The binder covered a patch of strands and loops on a restriction endonuclease type II-like domain-containing protein from Micromonosporaceae, where hydrophobic side chains lay among arginines and exposed backbone. It was a nanobody of 125 residues. All structures and outcomes here were computed, and none was tested at the bench.

Target: MTDFQRAVHRRLTAAGLRAVPQFRIGNFKVDFMIATPDGRRLAVECDGDSYHGAEAFAHDLRRQAILERVGNCVFVRLRASVFHRDPDAAMRPVWERAEELGLIVTSRADT

Starting nanobody: QVQLVESGGGSVQAGGSLRLSCAASGNTSGLIQMGWFRQGPGKEREGVASIFLNPDAAYYTDSVKGRFTISQDNAKNTIYLQMNSLKPEDTAMYFCAGLSEEDILKTGKFGFVYWGRGTQVTVSS

Predicted starting complex, target first:
């Protein structure tokens, strides 16, 4: 795991969300997978700000659409640069999507 | 295919404990997630607990947190539901459910595919 992934994992754990790192489905791998007791899924992907951003971004959008359609899997993507600038703000979409799935988020700093 | 067989149901008084078992057989090497569902009289089936099998991660519905524990015995291809501090509202038919990687790749769905026939749990006051 990268330092970025470790930082996100610590925040997921502190929020009471049990994330499975490096979750595999065939040839696909997501950085973190969280489930509900009834089998719904929240996938969190930690993207580095690598040079092939435009091509990687287009590829990732197609992959995300496949995952969302394939498994009723809610997908949230975090960029390293955004997280570095304001980690609390970067995590907010993760908390919002977790709450929409009925997961309890316990360490959210704001109201 | 995977076959799931539940056992361990029965009648207990409120405050008592039961341990349910679900044995998986057939092509079990691809199983990635299993879980317990329940259906009370006149109610819809609801998820109670689920577990990713490797690495092990468990999830619970709020009404059973702190009272129920899902676990696995990898060598026996079996999951368990330890139910403590049982209440009359826990009365239901309990079903084991399973999901294999192969079924996700074939069907495009993460939903549980394999289901047991269920085991009855009755909690009297």
């Amino acid at each position: 795991m990268t330092d970025f992934q470790r930082a996100v994992h610590r925040r997921l754990t502190a929020a009471g969300l049990r994330a499975v790192p490096q979750f595999r489905i065939g040839n696909f791998k997501v950085d973190f997978m969280i489930a509900t007791p009834d089998g719904r899924r929240l996938a969190v992907e930690c993207d580095g700000d690598s040079y092939h951003g435009a091509e990687a971004f287009a590829h990732d959008l197609r992959r995300q659409a496949i995952l969302e359609r394939v498994g009723n899997c809610v997908f949230v993507r975090l960029r390293a640069s955004v997280f570095h600038r304001d980690p609390d703000a970067a995590m907010r979409p993760v908390w919002e999507r977790a709450e929409e799935l009925g997961l309890i988020v316990t360490s959210r700093a704001d109201t | 295919q995977v076959q799931l067989v539940e056992s361990g149901g029965g009648s207990v008084q409120a405050g008592g404990s039961l341990r349910l078992s679900c044995a998986a057989s057939g092509n079990t090497s691809g199983l990635i997630q299993m879980g317990w569902f329940r259906q009370g009289p006149g109610k819809e089936r609801e998820g109670v607990a689920s577990i990713f099998l490797n690495p092990d991660a468990a999830y619970y519905t709020d009404s059973v947190k702190g009272r129920f524990t899902i676990s696995q015995d990898n060598a026996k291809n079996t999951i368990y539901l330890q139910m403590n501090s049982l209440k009359p509202e826990d009365t239901a038919m309990y079903f084991c459910a399973g999901l294999s990687e192969e079924d996700i790749l074939k069907t495009g769905k993460f939903g549980f595919v394999y289901w047991g026939r269920g085991t009855q749990v009755t909690v009297s006051s």

Each chain is numbered sequentially, without an antibody numbering scheme. Mutations were always in the binder, and each mutant was compared with the working design, the best so far.

Mutant 1 combined p.Asp56Glu and p.Ala57Val in CDR2 with p.Leu105Phe in CDR3. Asp56 had no stable partner, Ala57 touched target Arg18, and Leu105 rested on target Ile25 and Gly26. Predicted binding was much stronger, and this became the working design. Glu56 remained unpaired, Val57 added target Val20, and Phe105 reached helical Ile66. The larger hydrophobic side chains probably buried more surface, though none could be credited alone.

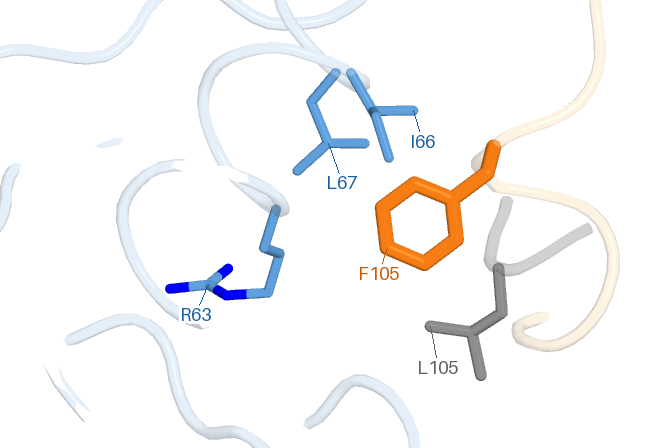
Binder p.Leu105Phe near target Arg63, Ile66 and Leu67, with the old binder laid onto the new pose (old side chain gray, new orange, target blue). Here and below, any dashes link polar atoms that lie close in one sampled model; the text follows the consensus of the predictions, so the two can differ.

Mutant 2 carried p.Ser50Asn and p.Phe52Tyr in CDR2. Ser50 hydrogen-bonded to the backbone of target Thr36 and touched Pro37; Phe52 lay against target Val20, Phe23, Met33, Ile34, Ala35 and Arg41. The modelled interface deteriorated sharply. Asn50 kept the bond but lost Pro37, and Tyr52 retained only Val20, Phe23 and Ala35. A hydroxyl may have fitted poorly in this largely nonpolar patch.

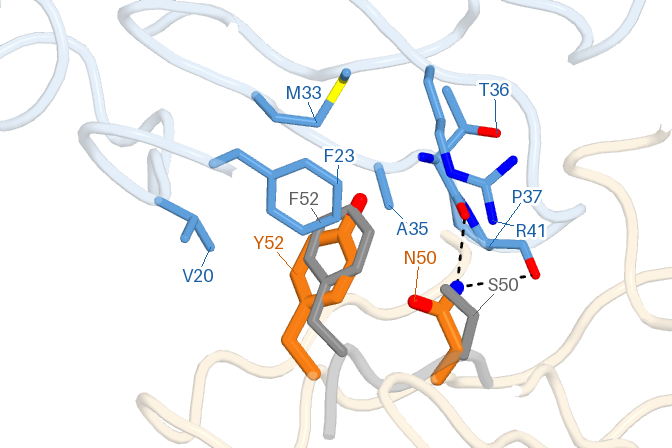
Binder p.Phe52Tyr and p.Ser50Asn beside target Phe23, Met33, Thr36 and Pro37.

Mutant 3 joined p.Gln33Glu in CDR1 to p.Glu56Asp and p.Phe105Leu. Gln33 hydrogen-bonded to target Arg41, Glu56 was free, and Phe105 touched target Ile66. It was a far poorer predicted binder. Glu33 formed a salt bridge with Arg41, Asp56 stayed free, and Leu105 met Gly26. The pose shifted, however, and binder Ser50 lost its contacts, apparently outweighing the new charge pair.

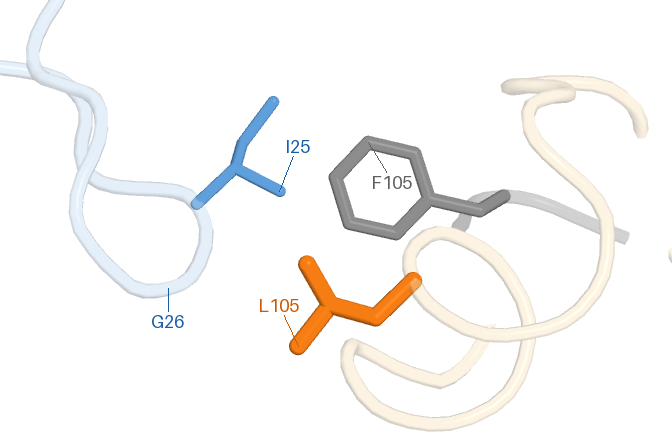
Binder p.Phe105Leu near target Ile25 and Gly26, with the old binder laid onto the new pose.

Mutant 4 introduced p.Lys106Arg and p.Phe110Lys in CDR3, where Lys106 grazed target Asn72 and Phe110 leaned on target Asp38. The pair was predicted to boost binding and entered the working design. Arg106 made a backbone hydrogen bond to Asn72, while Lys110 made such bonds to Arg41 and Asn72 and touched Gly71. Binder Phe105 also gained target Ile25. Since the new bonds involved backbone, loop placement may have mattered more than charge.

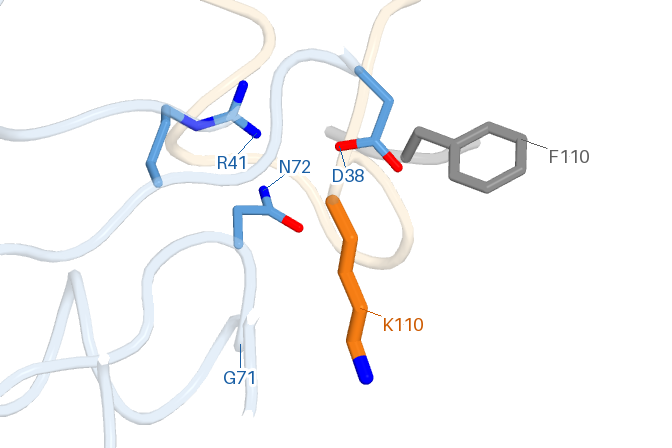
Binder p.Phe110Lys among target Asp38, Arg41, Gly71 and Asn72.

Mutant 5 comprised p.Phe52Met, p.Arg106Gln and p.Phe112Tyr. Phe52 covered the hydrophobic patch, Arg106 bonded to target Asn72, and CDR3's Phe112 touched target Asp38 and Gly39. The combination was computed to be highly unfavorable. Met52 reached Arg41 but lost Met33, Ile34 and Ala35; Gln106 had no lasting partner; Tyr112 kept only Gly39. Flexible methionine probably could not replace a broad, flat ring.

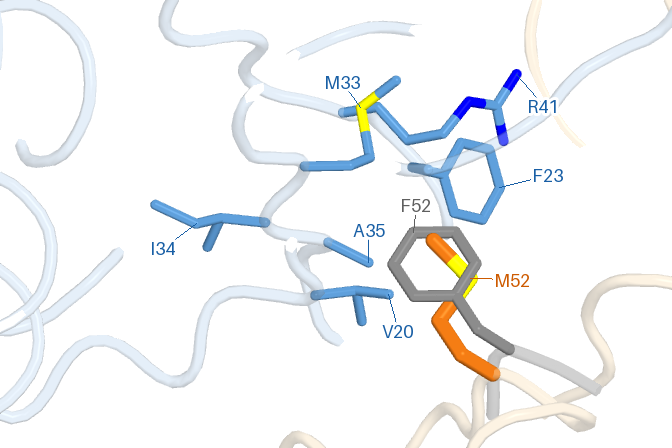
Binder p.Phe52Met beside target Val20, Phe23, Met33 and Arg41.

Mutant 6 made the reversions p.Val57Ala and p.Lys110Phe, at residues engaging target Arg18 and Val20, and Arg41, Gly71 and Asn72, respectively. Predicted binding was much weaker. Ala57 no longer reached Val20, and Phe110 merely rested against Asn72. Lost packing and lost hydrogen bonds could both have contributed.

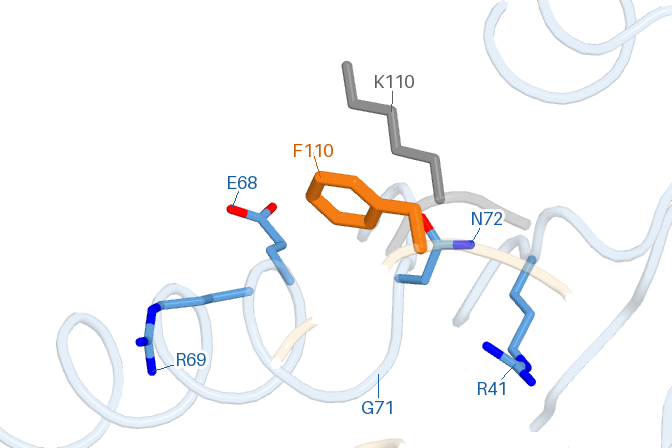
Binder p.Lys110Phe near target Arg41, Gly71 and Asn72.

Mutant 7 paired p.Lys110Phe with p.Phe105Leu. Lys110 bonded to target Arg41 and Asn72, and Phe105 by then lay against target Ile25, Phe28 and Leu67. This was predicted to diminish binding greatly. Leu105 touched Ile25, Gly26 and Phe28 but missed Leu67. Phe110 met Ile25 and Cys73 and retained Arg41, but gave up Asn72. The extra packing seemingly did not repay the loss of helix and loop anchors.

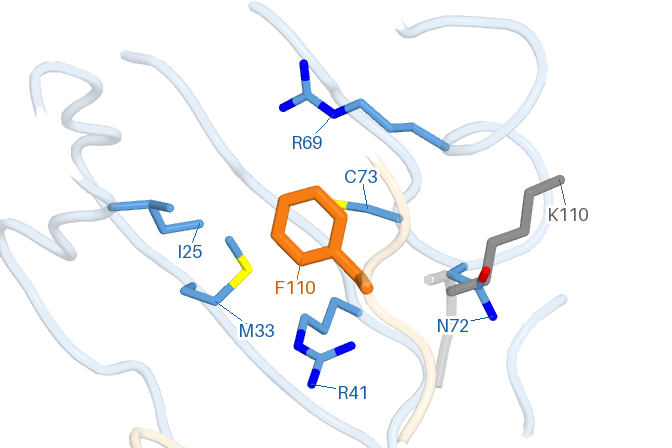
Binder p.Lys110Phe near target Ile25, Arg41 and Cys73, with the old binder laid onto the new pose.

Mutant 8 brought p.Ile104Gln and p.Phe112Tyr to CDR3. Ile104 nestled against target Ile25, Arg41 and Cys73, with a backbone hydrogen bond to Asn72; Phe112 touched target Asp38 and Gly39. The modelled interface deteriorated. Gln104 offered only a hydrogen bond to Arg41, and Tyr112 again lost Asp38. A polar amide was probably a poor substitute for hydrophobic bulk.

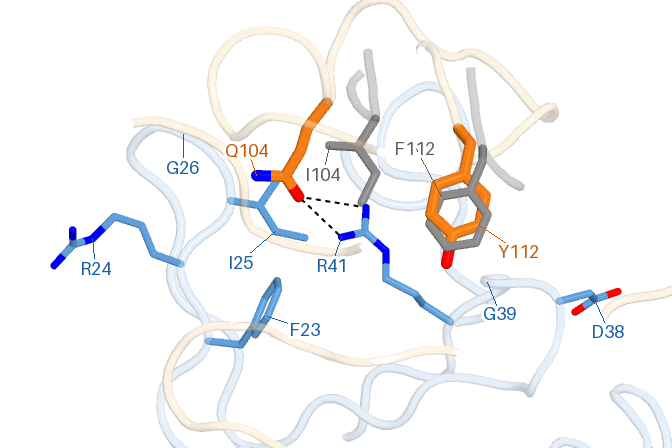
Binder p.Ile104Gln and p.Phe112Tyr near target Ile25, Asp38, Gly39 and Arg41.

Mutant 9 altered CDR3 with p.Leu99Gly, p.Glu101Ile and p.Ile104Val. Leu99 brushed target Arg41, Glu101 hydrogen-bonded to the target's Gly26 backbone, and Ile104 sat between target Ile25 and Cys73. The result was a poorer predicted binder. Gly99 made no stable contact, Ile101 only skimmed Gly26, and Val104 touched just Gly71. Isoleucine's side chain cannot hydrogen-bond, and valine was perhaps too short.

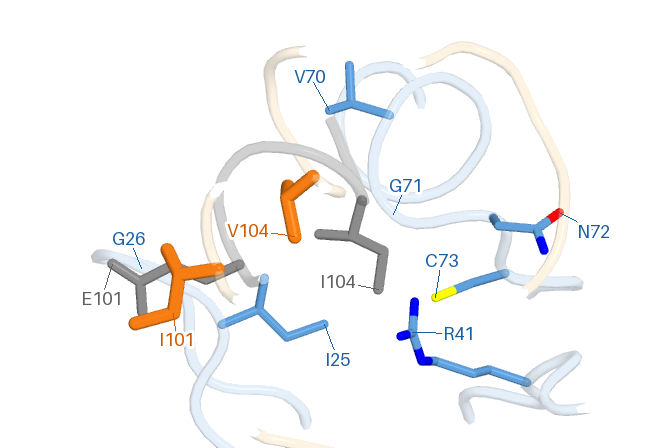
Binder p.Ile104Val and p.Glu101Ile near target Ile25, Gly26, Gly71 and Cys73.

Mutant 10 contained p.Ser50Ala, p.Tyr59Phe and p.Arg106Pro. Ser50 and Tyr59, both in CDR2, bonded to the backbone of target Thr36 and Arg18 respectively, and Arg106 to target Asn72. Predicted binding was far weaker. Ala50 still touched Pro37, and Phe59 still covered Arg18, Ile34 and Ala35, but all three bonds vanished. Removing two hydroxyls and, with proline, a backbone NH plausibly explained the loss.

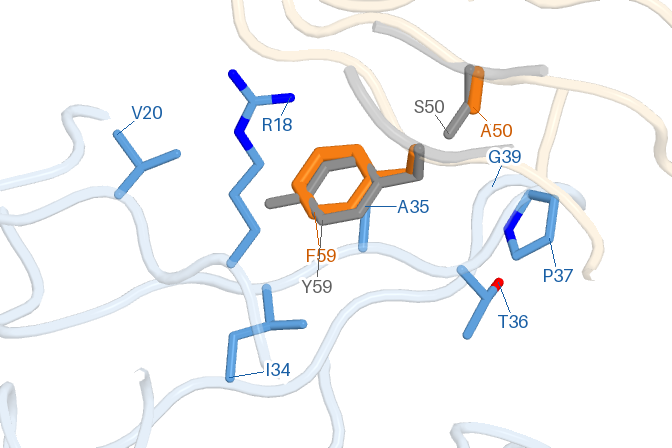
Binder p.Tyr59Phe and p.Ser50Ala beside target Arg18, Ile34, Thr36 and Pro37.

Mutant 11 had p.Pro55Arg in CDR2 and p.Lys109Asp in CDR3. Pro55 touched target Val20, and Lys109 made backbone hydrogen bonds to target Arg41 and Asn72. These mutations were computed to be strongly unfavorable. Arg55 formed a salt bridge with Glu68 and Asp109 with Arg62, but in a shifted pose that lost bonds to Arg18 and Gly26. The new charge pairs apparently could not replace the original fit.

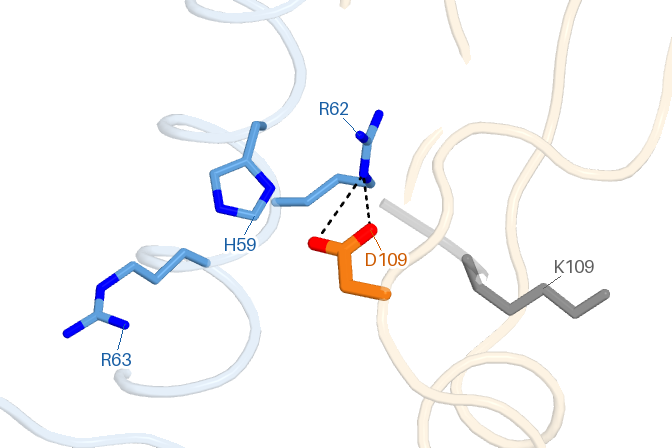
Binder p.Lys109Asp near target His59, Arg62 and Arg63, with the old binder laid onto the new pose.

Mutant 12 combined p.Val57Trp with CDR3's p.Thr107Val. Val57 contacted target Arg18 and Val20, while Thr107 lightly touched target Val70 and Asn72. The pair was predicted to diminish binding. Trp57 kept the same partners and Val107 settled against Val70, so the contacts did not explain the decline.

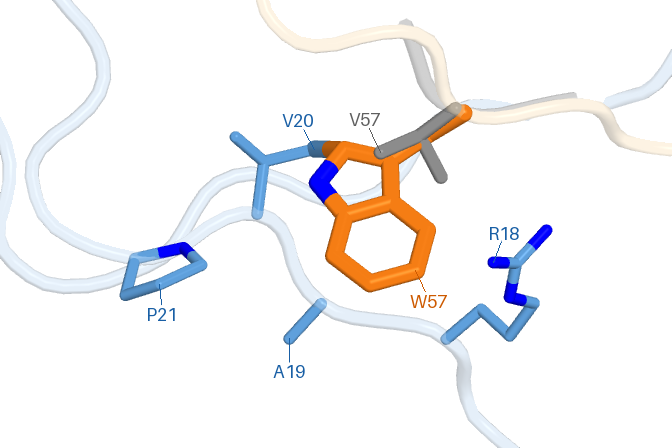
Binder p.Val57Trp beside target Arg18, Ala19, Val20 and Pro21.

Mutant 13 carried p.Gln33Glu and p.Val57Ala. Gln33 hydrogen-bonded to target Arg41 and the Gly39 backbone, and Val57 spanned target Arg18 and Val20. Predicted binding was weaker. Glu33 again formed a salt bridge with Arg41 but lost Gly39, and Ala57 lost Val20. Glutamine can both donate and accept hydrogen bonds, which may have suited this site better than a carboxylate.

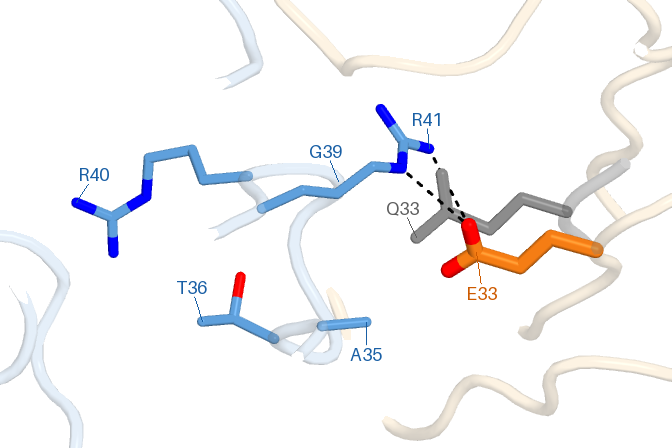
Binder p.Gln33Glu near target Gly39, Arg40 and Arg41.

Mutant 14 grouped p.Val57Ala, p.Tyr59Phe and p.Leu99Lys. Val57 and Tyr59 flanked target Arg18, and Leu99 grazed target Arg41. It was a much poorer predicted binder. No reliable pose emerged, so new contacts could not be assigned; lysine may have repelled Arg41 while the CDR2 grip loosened.

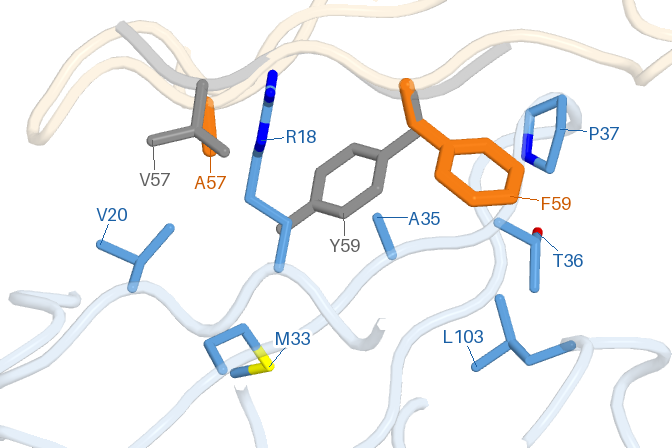
Binder p.Tyr59Phe and p.Val57Ala near target Arg18, Val20 and Ala35, with the mutant laid onto the earlier design's pose.

Mutant 15 coupled p.Ser50Ala with p.Leu99Lys, replacing the hydroxyl bonded to target Thr36 and the leucine beside target Arg41. The change was computed to be very unfavorable, and again the binder could not be placed with confidence. The shared Lys99 was suspect, but was never tested alone.

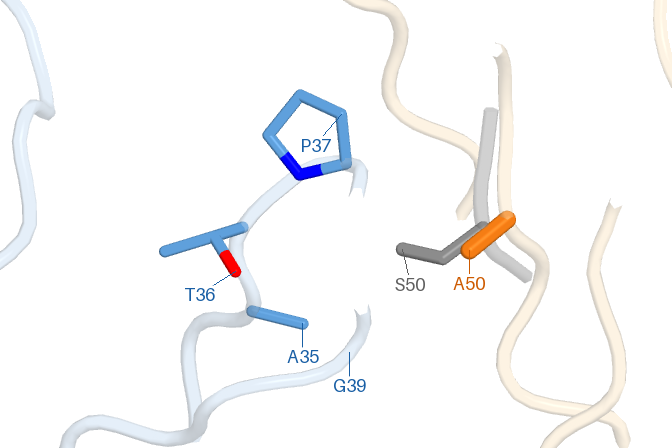
Binder p.Ser50Ala near target Thr36 and Pro37, with the mutant laid onto the earlier design's pose.

Mutant 16 combined p.Phe52Tyr and p.Tyr59Thr. Phe52 covered the hydrophobic patch, while Tyr59 bonded to target Arg18 and lay across Ile34 and Ala35. The modelled interface deteriorated. Tyr52 again lost Met33 and Ile34, and Thr59 touched Ala35, Thr36 and Pro37, probably too short to reach Arg18.

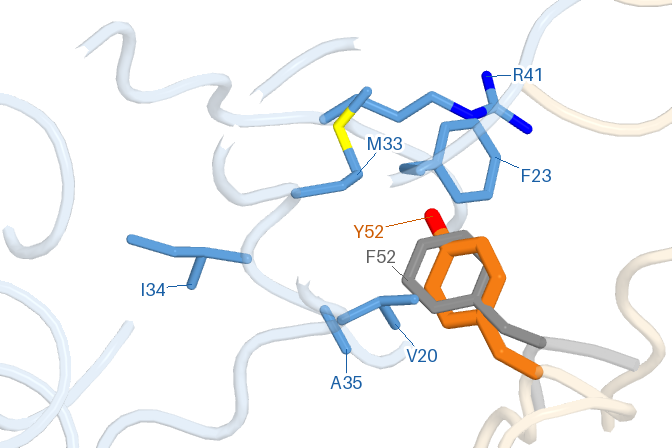
Binder p.Phe52Tyr among target Val20, Phe23, Met33 and Ala35.

Mutant 4 therefore remained the best design, carrying p.Asp56Glu, p.Ala57Val, p.Leu105Phe, p.Lys106Arg and p.Phe110Lys. It had a confidently modelled interface and was a far better predicted binder than the start.

Final nanobody: QVQLVESGGGSVQAGGSLRLSCAASGNTSGLIQMGWFRQGPGKEREGVASIFLNPEVAYYTDSVKGRFTISQDNAKNTIYLQMNSLKPEDTAMYFCAGLSEEDIFRTGKKGFVYWGRGTQVTVSS

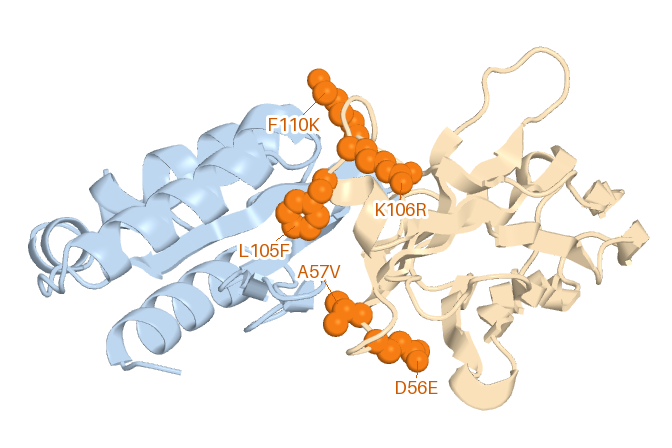
The final complex, with target pale blue, binder pale orange and side chains differing from the start as orange spheres.

Although no mutation was tested alone, the predictions favored hydrophobic packing secured by hydrogen bonds. In CDR2, this meant phenylalanine at binder position 52 over the target's Val20, Phe23 and Met33 patch, valine at 57, and hydroxyls from Ser50 and Tyr59 reaching the target backbone. In CDR3, it meant hydrophobic Ile104 and Phe105 around target Ile25, Glu101 bonding to target Gly26, and Phe112 over target Asp38 and Gly39. Binder Arg106, Lys109 and Lys110 supplied backbone hydrogen bonds around target Arg41 and Asn72, while neutral Gln33 engaged target Gly39 and Arg41. The predictions argued against shrinking the hydrophobic anchors, removing the CDR2 hydroxyls, placing tyrosine at 52 or 112 or lysine at 99, and trading established contacts for salt bridges.